Designing a small binder for an Aeropyrum Mrr domain

A phenylalanine stands out from an alanine-rich helix near the start of our target, with lysines and arginines close by. The target is a type IV restriction endonuclease Mrr domain-containing protein from Aeropyrum, possibly just one domain of it. Nobody has made or assayed these binders: their structures and binding effects are all predictions.

Target sequence: MATAREAFEAKKLAARYGVVGKVAAGYRMAGYEVEVVDGSPEATANFKAWRRGESLVVRVYMKSGRVPVSVVEELASASGGSKPVLVLYGSGPKLTSEVLEKARELGVSIRRFRS

Starting binder, 94 residues: DEEEDEEELEKEVEELDFDWEDRLKYLFMKMIMAFHYAQKYGDKELAKDYFRIIFKRAGFEYEDEDYDEFMEYYRENPDDFEEDEKYFERKYHQ

Co-folded model of the target and the binder:
């Protein structure tokens, strides 16, 4: 069960950081602590999320068309010891076998966010 | 490229199943409504009672101290609530 503090923090994220903030708010509501590092949709990594036993670095990608492999590579490089997660926002970003293969090689998790 | 089977590739990717957006919209809309209603009647304790009920119905843990935290946040951060206030005005304006 989420707390009032989690709801207030999720509201702040969604109100202040656009699409990146909406995704970050979802993690906050799922029980992660969240810190926005770079709210720009063009950043290589957008926010950190962590909870007991789990530390993530998340990139939100929303541009329509094929996802460039460099997005996966740059996120992996920026993640340090944390688990890199690429979140595809909406149905516009398109997967390729090349991207999936690179993500497996580099340990990048790919998720689709539909709101 | 377009000849790849996009539906098969999509099966490799988990979908994030966050149901928070509607819950948060409901929560903050109801809290703002309750605040305005209680303010109209000059009854701070009524606002606190409504907040407790609204949080519990929305599935959130609630403590009495959370009312004061919300009021501080709401009062000090009007830009965060601009869309919520516009929605309230459109829906309940006579």
């Amino acid at each position: 069960m989420a707390t009032a503090r989690e709801a207030f923090e999720a509201k702040k994220l969604a109100a202040r950081y656009g699409v990146v903030g909406k995704v970050a708010a979802g993690y906050r509501m799922a029980g992660y602590e969240v810190e926005v590092v770079d709210g720009s949709p063009e950043a290589t990594a957008n926010f950190k999320a962590w909870r007991r036993g789990e530390s993530l670095v998340v990139r939100v990608y929303m541009k329509s068309g094929r996802v460039p492999v460099s997005v996966v590579e740059e996120l992996a490089s920026a993640s340090g010891g944390s688990k890199p997660v690429l979140v595809l926002y909406g149905s516009g970003p398109k997967l390729t076998s090349e991207v999936l293969e690179k993500a497996r090689e580099l340990g990048v998790s790919i998720r689709r966010f539909r709101s | 490229d377009e000849e790849e089977d996009e539906e098969e590739l999509e099966k490799e990717v988990e979908e994030l199943d966050f149901d928070w957006e509607d819950r948060l919209k409901y929560l903050f809309m109801k809290m703002i409504m309750a605040f305005h209603y209680a303010q109209k009647y000059g009854d701070k304790e009524l606002a606190k009672d409504y907040f407790r009920i609204i949080f519990k119905r929305a599935g959130f843990e609630y403590e009495d101290e959370d009312y004061d935290e919300f009021m501080e946040y709401y009062r000090e951060n009007p830009d965060d609530f601009e869309e919520d206030e516009k929605y309230f005005e459109r829906k309940y304006h006579q």

That phenylalanine is the target's Phe8. Every mutation is in the binder, and each mutant is built from and compared with the incumbent, the best design so far.

Problem: What follows from E6W in the binder's first helix and F55K in its third?

Solution: Predicted binding is far weaker, and no reliable pose emerges. In the incumbent, Glu6 forms a salt bridge with target Lys94, and Phe55 rests on target Ala4 and Phe8. A charge on that nonpolar patch is plausibly costly, but either mutation could be responsible.

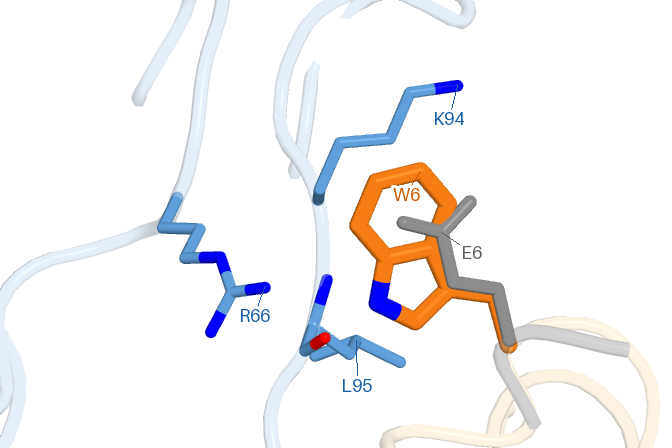
E6W near target Arg66, Lys94 and Leu95, with the old side chain gray, the new one orange and target residues blue. Throughout, dashed lines are the polar contacts of just the one model drawn; the text counts only contacts that most of the models share.

Problem: How do L9I in the first helix and E61R in a loop fare?

Solution: Expected affinity hardly moves. Ile9 keeps target Leu95, Thr96 and Leu100 but leaves Ser97. Arg61 retains the glutamate's hydrogen bonds to target Ala2 and Ala4; these run backbone to backbone, which probably explains why reversing the charge is tolerated.

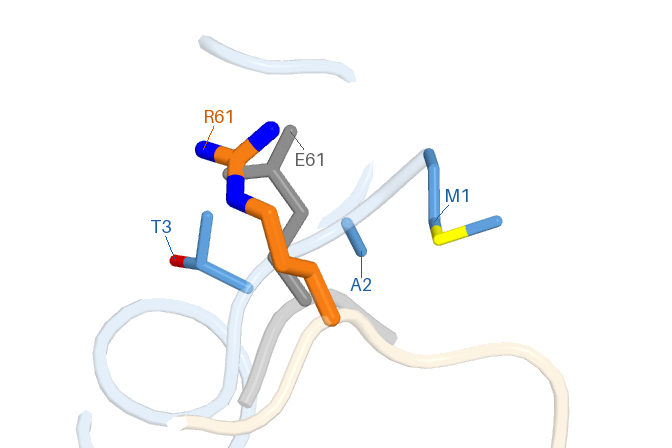
E61R beside target Met1, Ala2 and Thr3.

Problem: What about L27A in the second helix with F70M in the fourth?

Solution: The pair is expected to reduce affinity sharply. Leu27 only grazes target Ala7, and alanine loses that touch. Met70 still meets target Phe8, but without an aromatic ring. Both changes may loosen the binder's packing around this target helix.

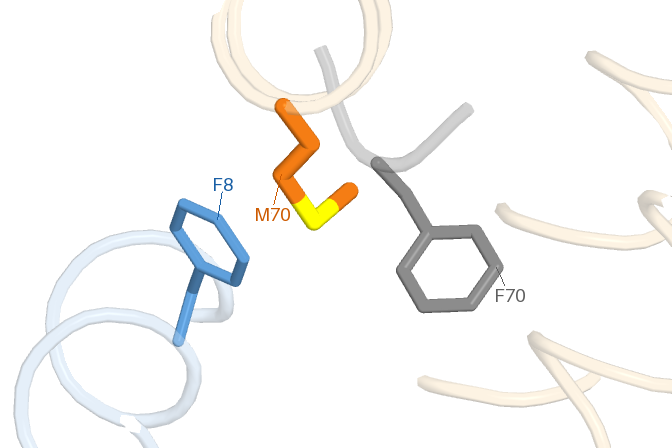
F70M beside target Phe8.

Problem: Does the binder's opening loop respond to D1Q and E4Y?

Solution: Predicted binding stays about level. The salt bridge from Asp1 to target Arg66 disappears, as do Glu4's hydrogen bonds to target Ser97 and its contact with Thr96. These peripheral interactions apparently contribute little.

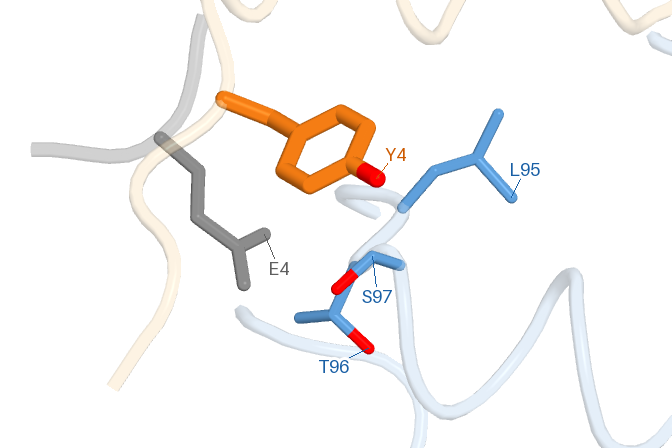
E4Y near target Leu95, Thr96 and Ser97.

Problem: What happens with W20D in the second helix and F70L in the fourth?

Solution: This mutant is predicted to diminish binding greatly. Trp20 covers target Lys22, Ala25, Gly26 and Met29, whereas the small, charged aspartate makes no lasting contact. Leu70 still reaches target Phe8. Lost nonpolar cover and the missing ring are both suspects.

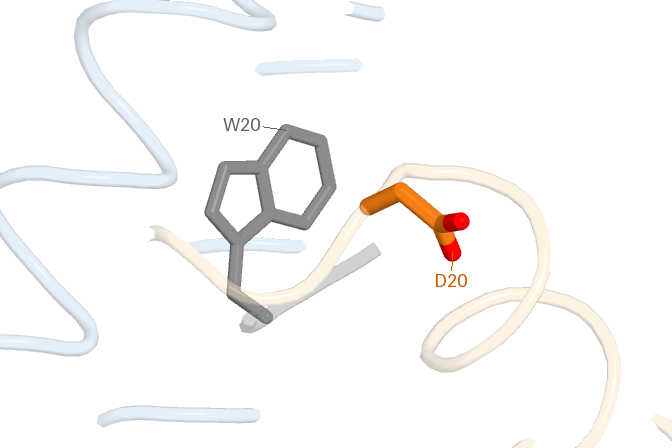
W20D, with the old binder laid onto the new pose and no target residue near enough to draw.

Problem: Where do E6A in the first helix and F28R in the second lead?

Solution: They lead to much weaker predicted binding, with no trustworthy pose. Alanine cannot replace Glu6's bridge to target Lys94. Phe28 lies against target Ala7, Phe8 and Lys11, where arginine would likely face both nonpolar surface and a like charge.

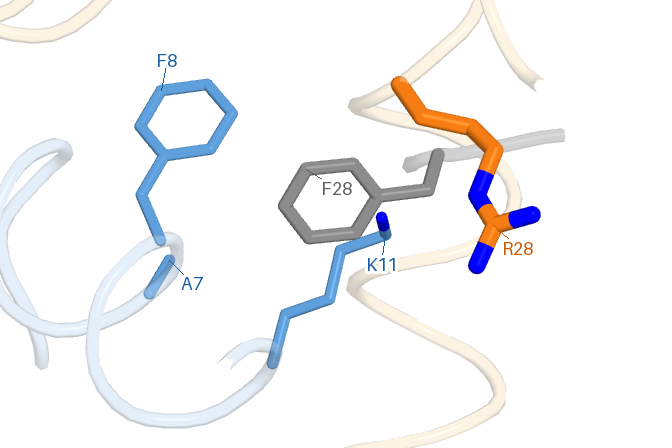
F28R near target Ala7, Phe8 and Lys11.

Problem: What does L16I do alone, in the loop after the first helix?

Solution: It leaves expected affinity essentially unchanged. Like leucine, isoleucine sits on target Val87, Arg111 and Phe113 and keeps a backbone hydrogen bond to Arg112. It also packs against Arg112, to no evident benefit.

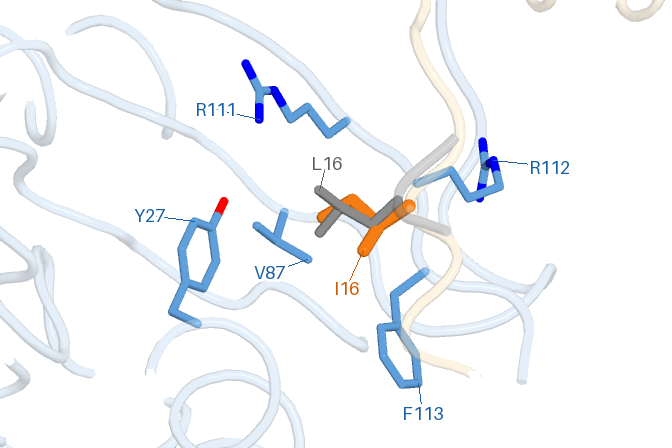
L16I among target Tyr27, Val87, Arg111, Arg112 and Phe113.

Problem: And E4D, which shortens an acid in the opening loop?

Solution: Predicted binding is much the same. Aspartate preserves the hydrogen bonds to target Ser97 and gives up the packing on Thr96, again suggesting a forgiving position.

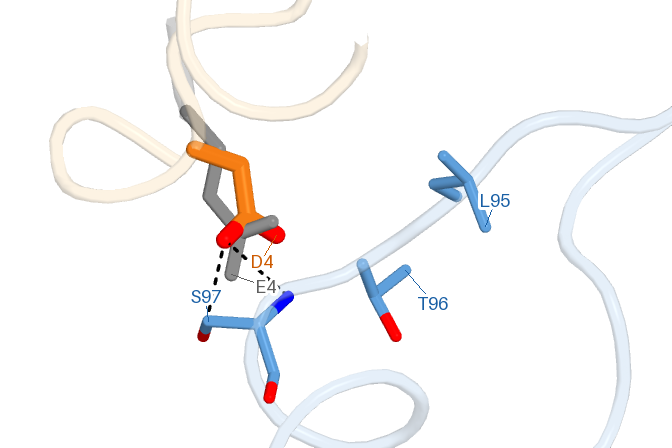
E4D beside target Leu95, Thr96 and Ser97.

Problem: What comes of D1N at the binder's tip and E69F in its fourth helix?

Solution: The combination is expected to enhance affinity, and it becomes the incumbent. Asn1 drops the salt bridge to target Arg66. Phe69 meets target Phe8 as the glutamate does, but a ring should suit that neighbor better than an acid. This is the likelier explanation, though neither mutation is tried alone.

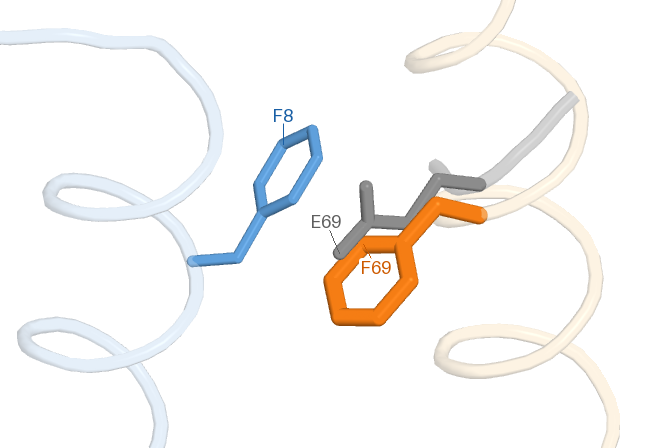
E69F beside target Phe8.

Problem: How do two loop mutations, E14P and F60L, compare with this incumbent?

Solution: Predicted binding is stronger, so both are carried forward. Pro14 trades a salt bridge with target Arg111 for packing against it, and keeps the backbone hydrogen bond to Arg112. Leu60 holds target Ala2 but withdraws from Thr3, Ala7 and Met29. Proline may stiffen the loop, but the contacts alone do not explain the gain.

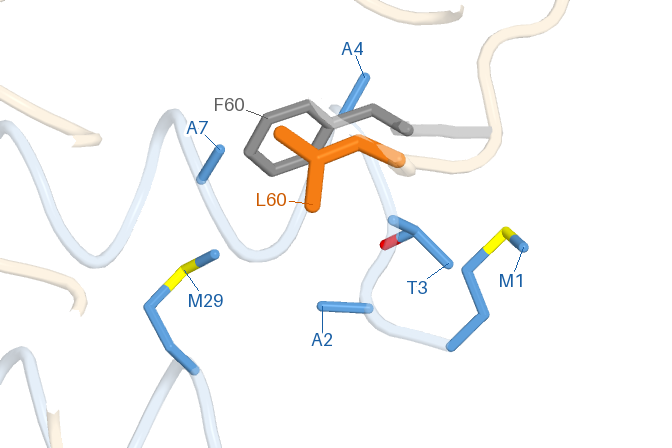
F60L near target Met1, Ala2, Thr3, Ala4, Ala7 and Met29.

Problem: What is the effect of F28M in the second helix with D84E in the fifth?

Solution: A large drop in affinity is expected. Met28 keeps target Phe8 and Lys11 but loses Ala7, while Glu84 preserves the salt bridge to Lys11. Suspicion falls mainly on the lost ring, although the longer acid may contribute.

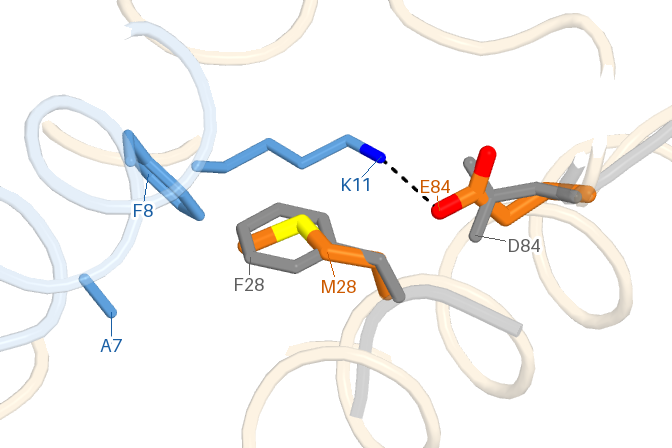
F28M and D84E around target Ala7, Phe8 and Lys11.

Problem: How does D80I, in the fifth helix, perform alone?

Solution: It is predicted to diminish binding. Isoleucine still packs on target Ala15 and Arg16 and adds Lys12, but it cannot form Asp80's salt bridge with Arg16. This basic patch seems to value charge over extra packing.

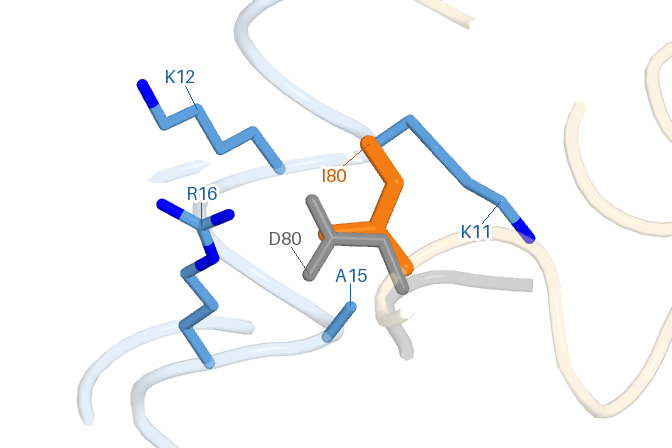
D80I beside target Lys11, Lys12, Ala15 and Arg16.

Problem: What if two loops receive L16F and N77L?

Solution: Predicted binding is weaker by a wide margin. Phe16 keeps target Tyr27 and Phe113, but leaves Val87 and Arg111 and touches Gly26, as though too bulky for leucine's place. Leu77 also forfeits the asparagine's hydrogen bond to target Arg16, so the causes cannot be separated.

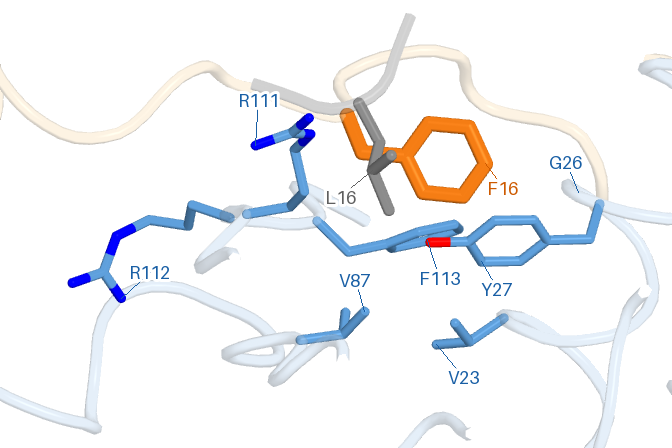
L16F among target Val23, Gly26, Tyr27, Val87, Arg111, Arg112 and Phe113.

Problem: What results from the reversion P14E together with W20V in the second helix?

Solution: No real change in affinity is expected, and the incumbent stays. Glu14 restores the bridge to target Arg111. Trp20 by now touches only target Met29, while valine reaches Ala25 and Gly26 too. Unless the effects cancel, neither proline nor tryptophan is essential.

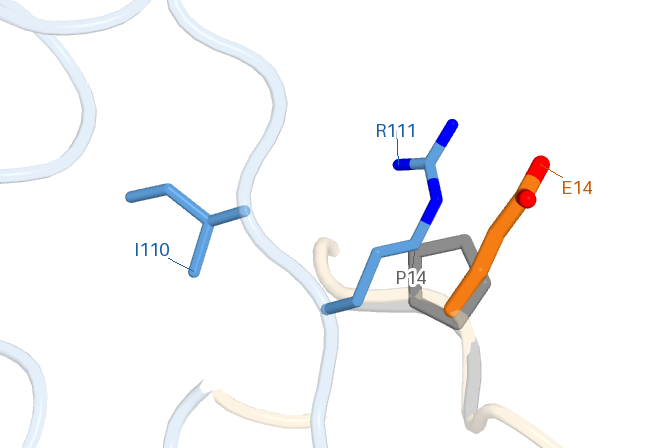
P14E beside target Ile110 and Arg111.

Problem: How about P14A in the same loop, with F28Y in the second helix?

Solution: Together they are expected to reduce affinity severely. Ala14 keeps proline's contacts with target Arg111 and Arg112. Tyr28 stays on target Lys11 and hydrogen-bonds to the Ala7 backbone, but no longer packs on Ala7 or Phe8. The added hydroxyl may pull the ring out of place, though alanine's part is unresolved.

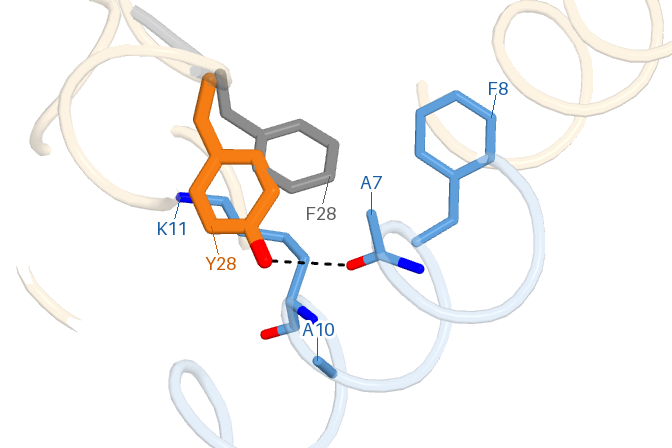
F28Y beside target Ala7, Phe8, Ala10 and Lys11.

Problem: What does the loop mutation L16I do in the present incumbent?

Solution: Here it is predicted to boost binding, and it is kept. Isoleucine matches leucine's packing on target Tyr27, Val87, Arg111 and Phe113 and its backbone bond to Arg112. Elsewhere, binder Glu4 regains its contacts with target Thr96 and Ser97 while other packing slips, so the contacts offer no clear cause. The earlier neutral result suggests that context matters, perhaps the nearby Pro14.

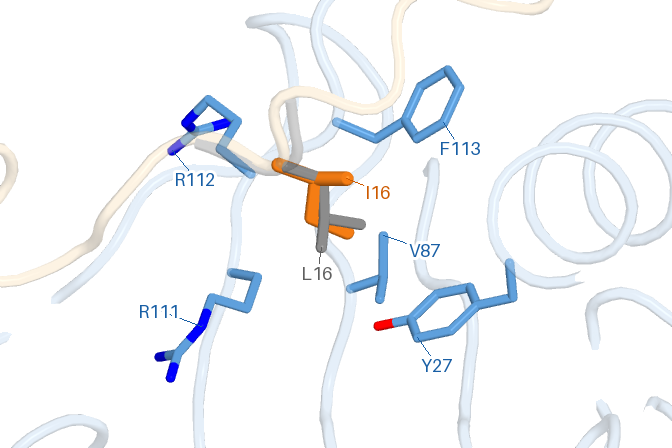
L16I surrounded by target Tyr27, Val87, Arg111, Arg112 and Phe113.

Problem: What do E6A and E12D, both in the first helix, bring?

Solution: Predicted binding is weaker. Ala6 loses the salt bridge to target Lys94, Asp12 loses the glutamate's faint touch on target Leu100, and binder Glu4 lets go of target Thr96 and Ser97. The missing bridge may matter, as may aspartate's poorer fit in a helix.

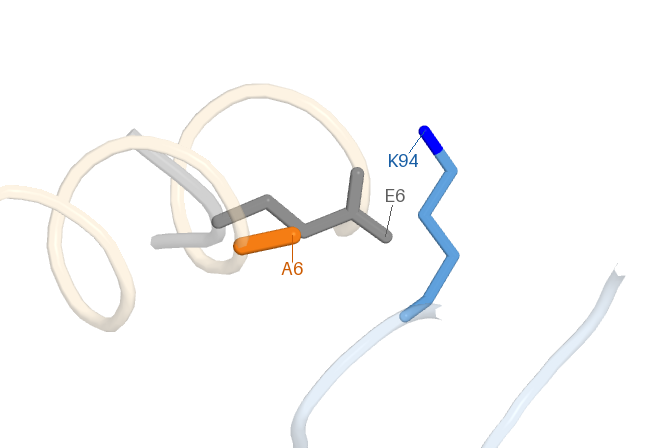
E6A near target Lys94.

The best design overall carries D1N, E14P, L16I, F60L and E69F. Its modelled interface is confident, and its predicted binding is far stronger than the starting binder's.

Final binder: NEEEDEEELEKEVPEIDFDWEDRLKYLFMKMIMAFHYAQKYGDKELAKDYFRIIFKRAGLEYEDEDYDFFMEYYRENPDDFEEDEKYFERKYHQ

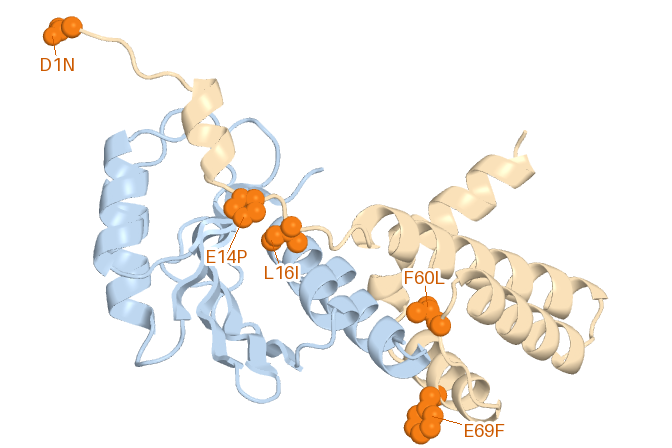
The final complex, with the target pale blue, the binder pale orange and side chains that differ from the start as orange spheres.

What, then, does this target want? The predictions favor aromatic rings around target Phe8, supplied by binder Phe28, Phe55 and Phe70. Every mutant replacing one of these fares far worse, although each carries a second mutation. Phe69 is favored nearby, but in the final model it rests on target Arg5.

At binder position 16, the predictions favor a branched aliphatic side chain, isoleucine in the final context, against target Tyr27, Val87, Arg111 and Phe113. Position 20 appears to need a nonpolar group on target Met29, and valine can serve. Backbone hydrogen bonds anchor binder positions 14 and 16 to target Arg112, and position 61 to target Ala2 and Ala4.

Among charges, the clearest preference is for binder Asp80 opposite target Arg16, with less direct support for binder Glu6 opposite target Lys94. Binder positions 1 and 4 look permissive. The predictions argue against stripping the acid from position 80 and, more tentatively, against charges at 20, 28 or 55, a hydroxyl at 28 and a bulky ring at 16.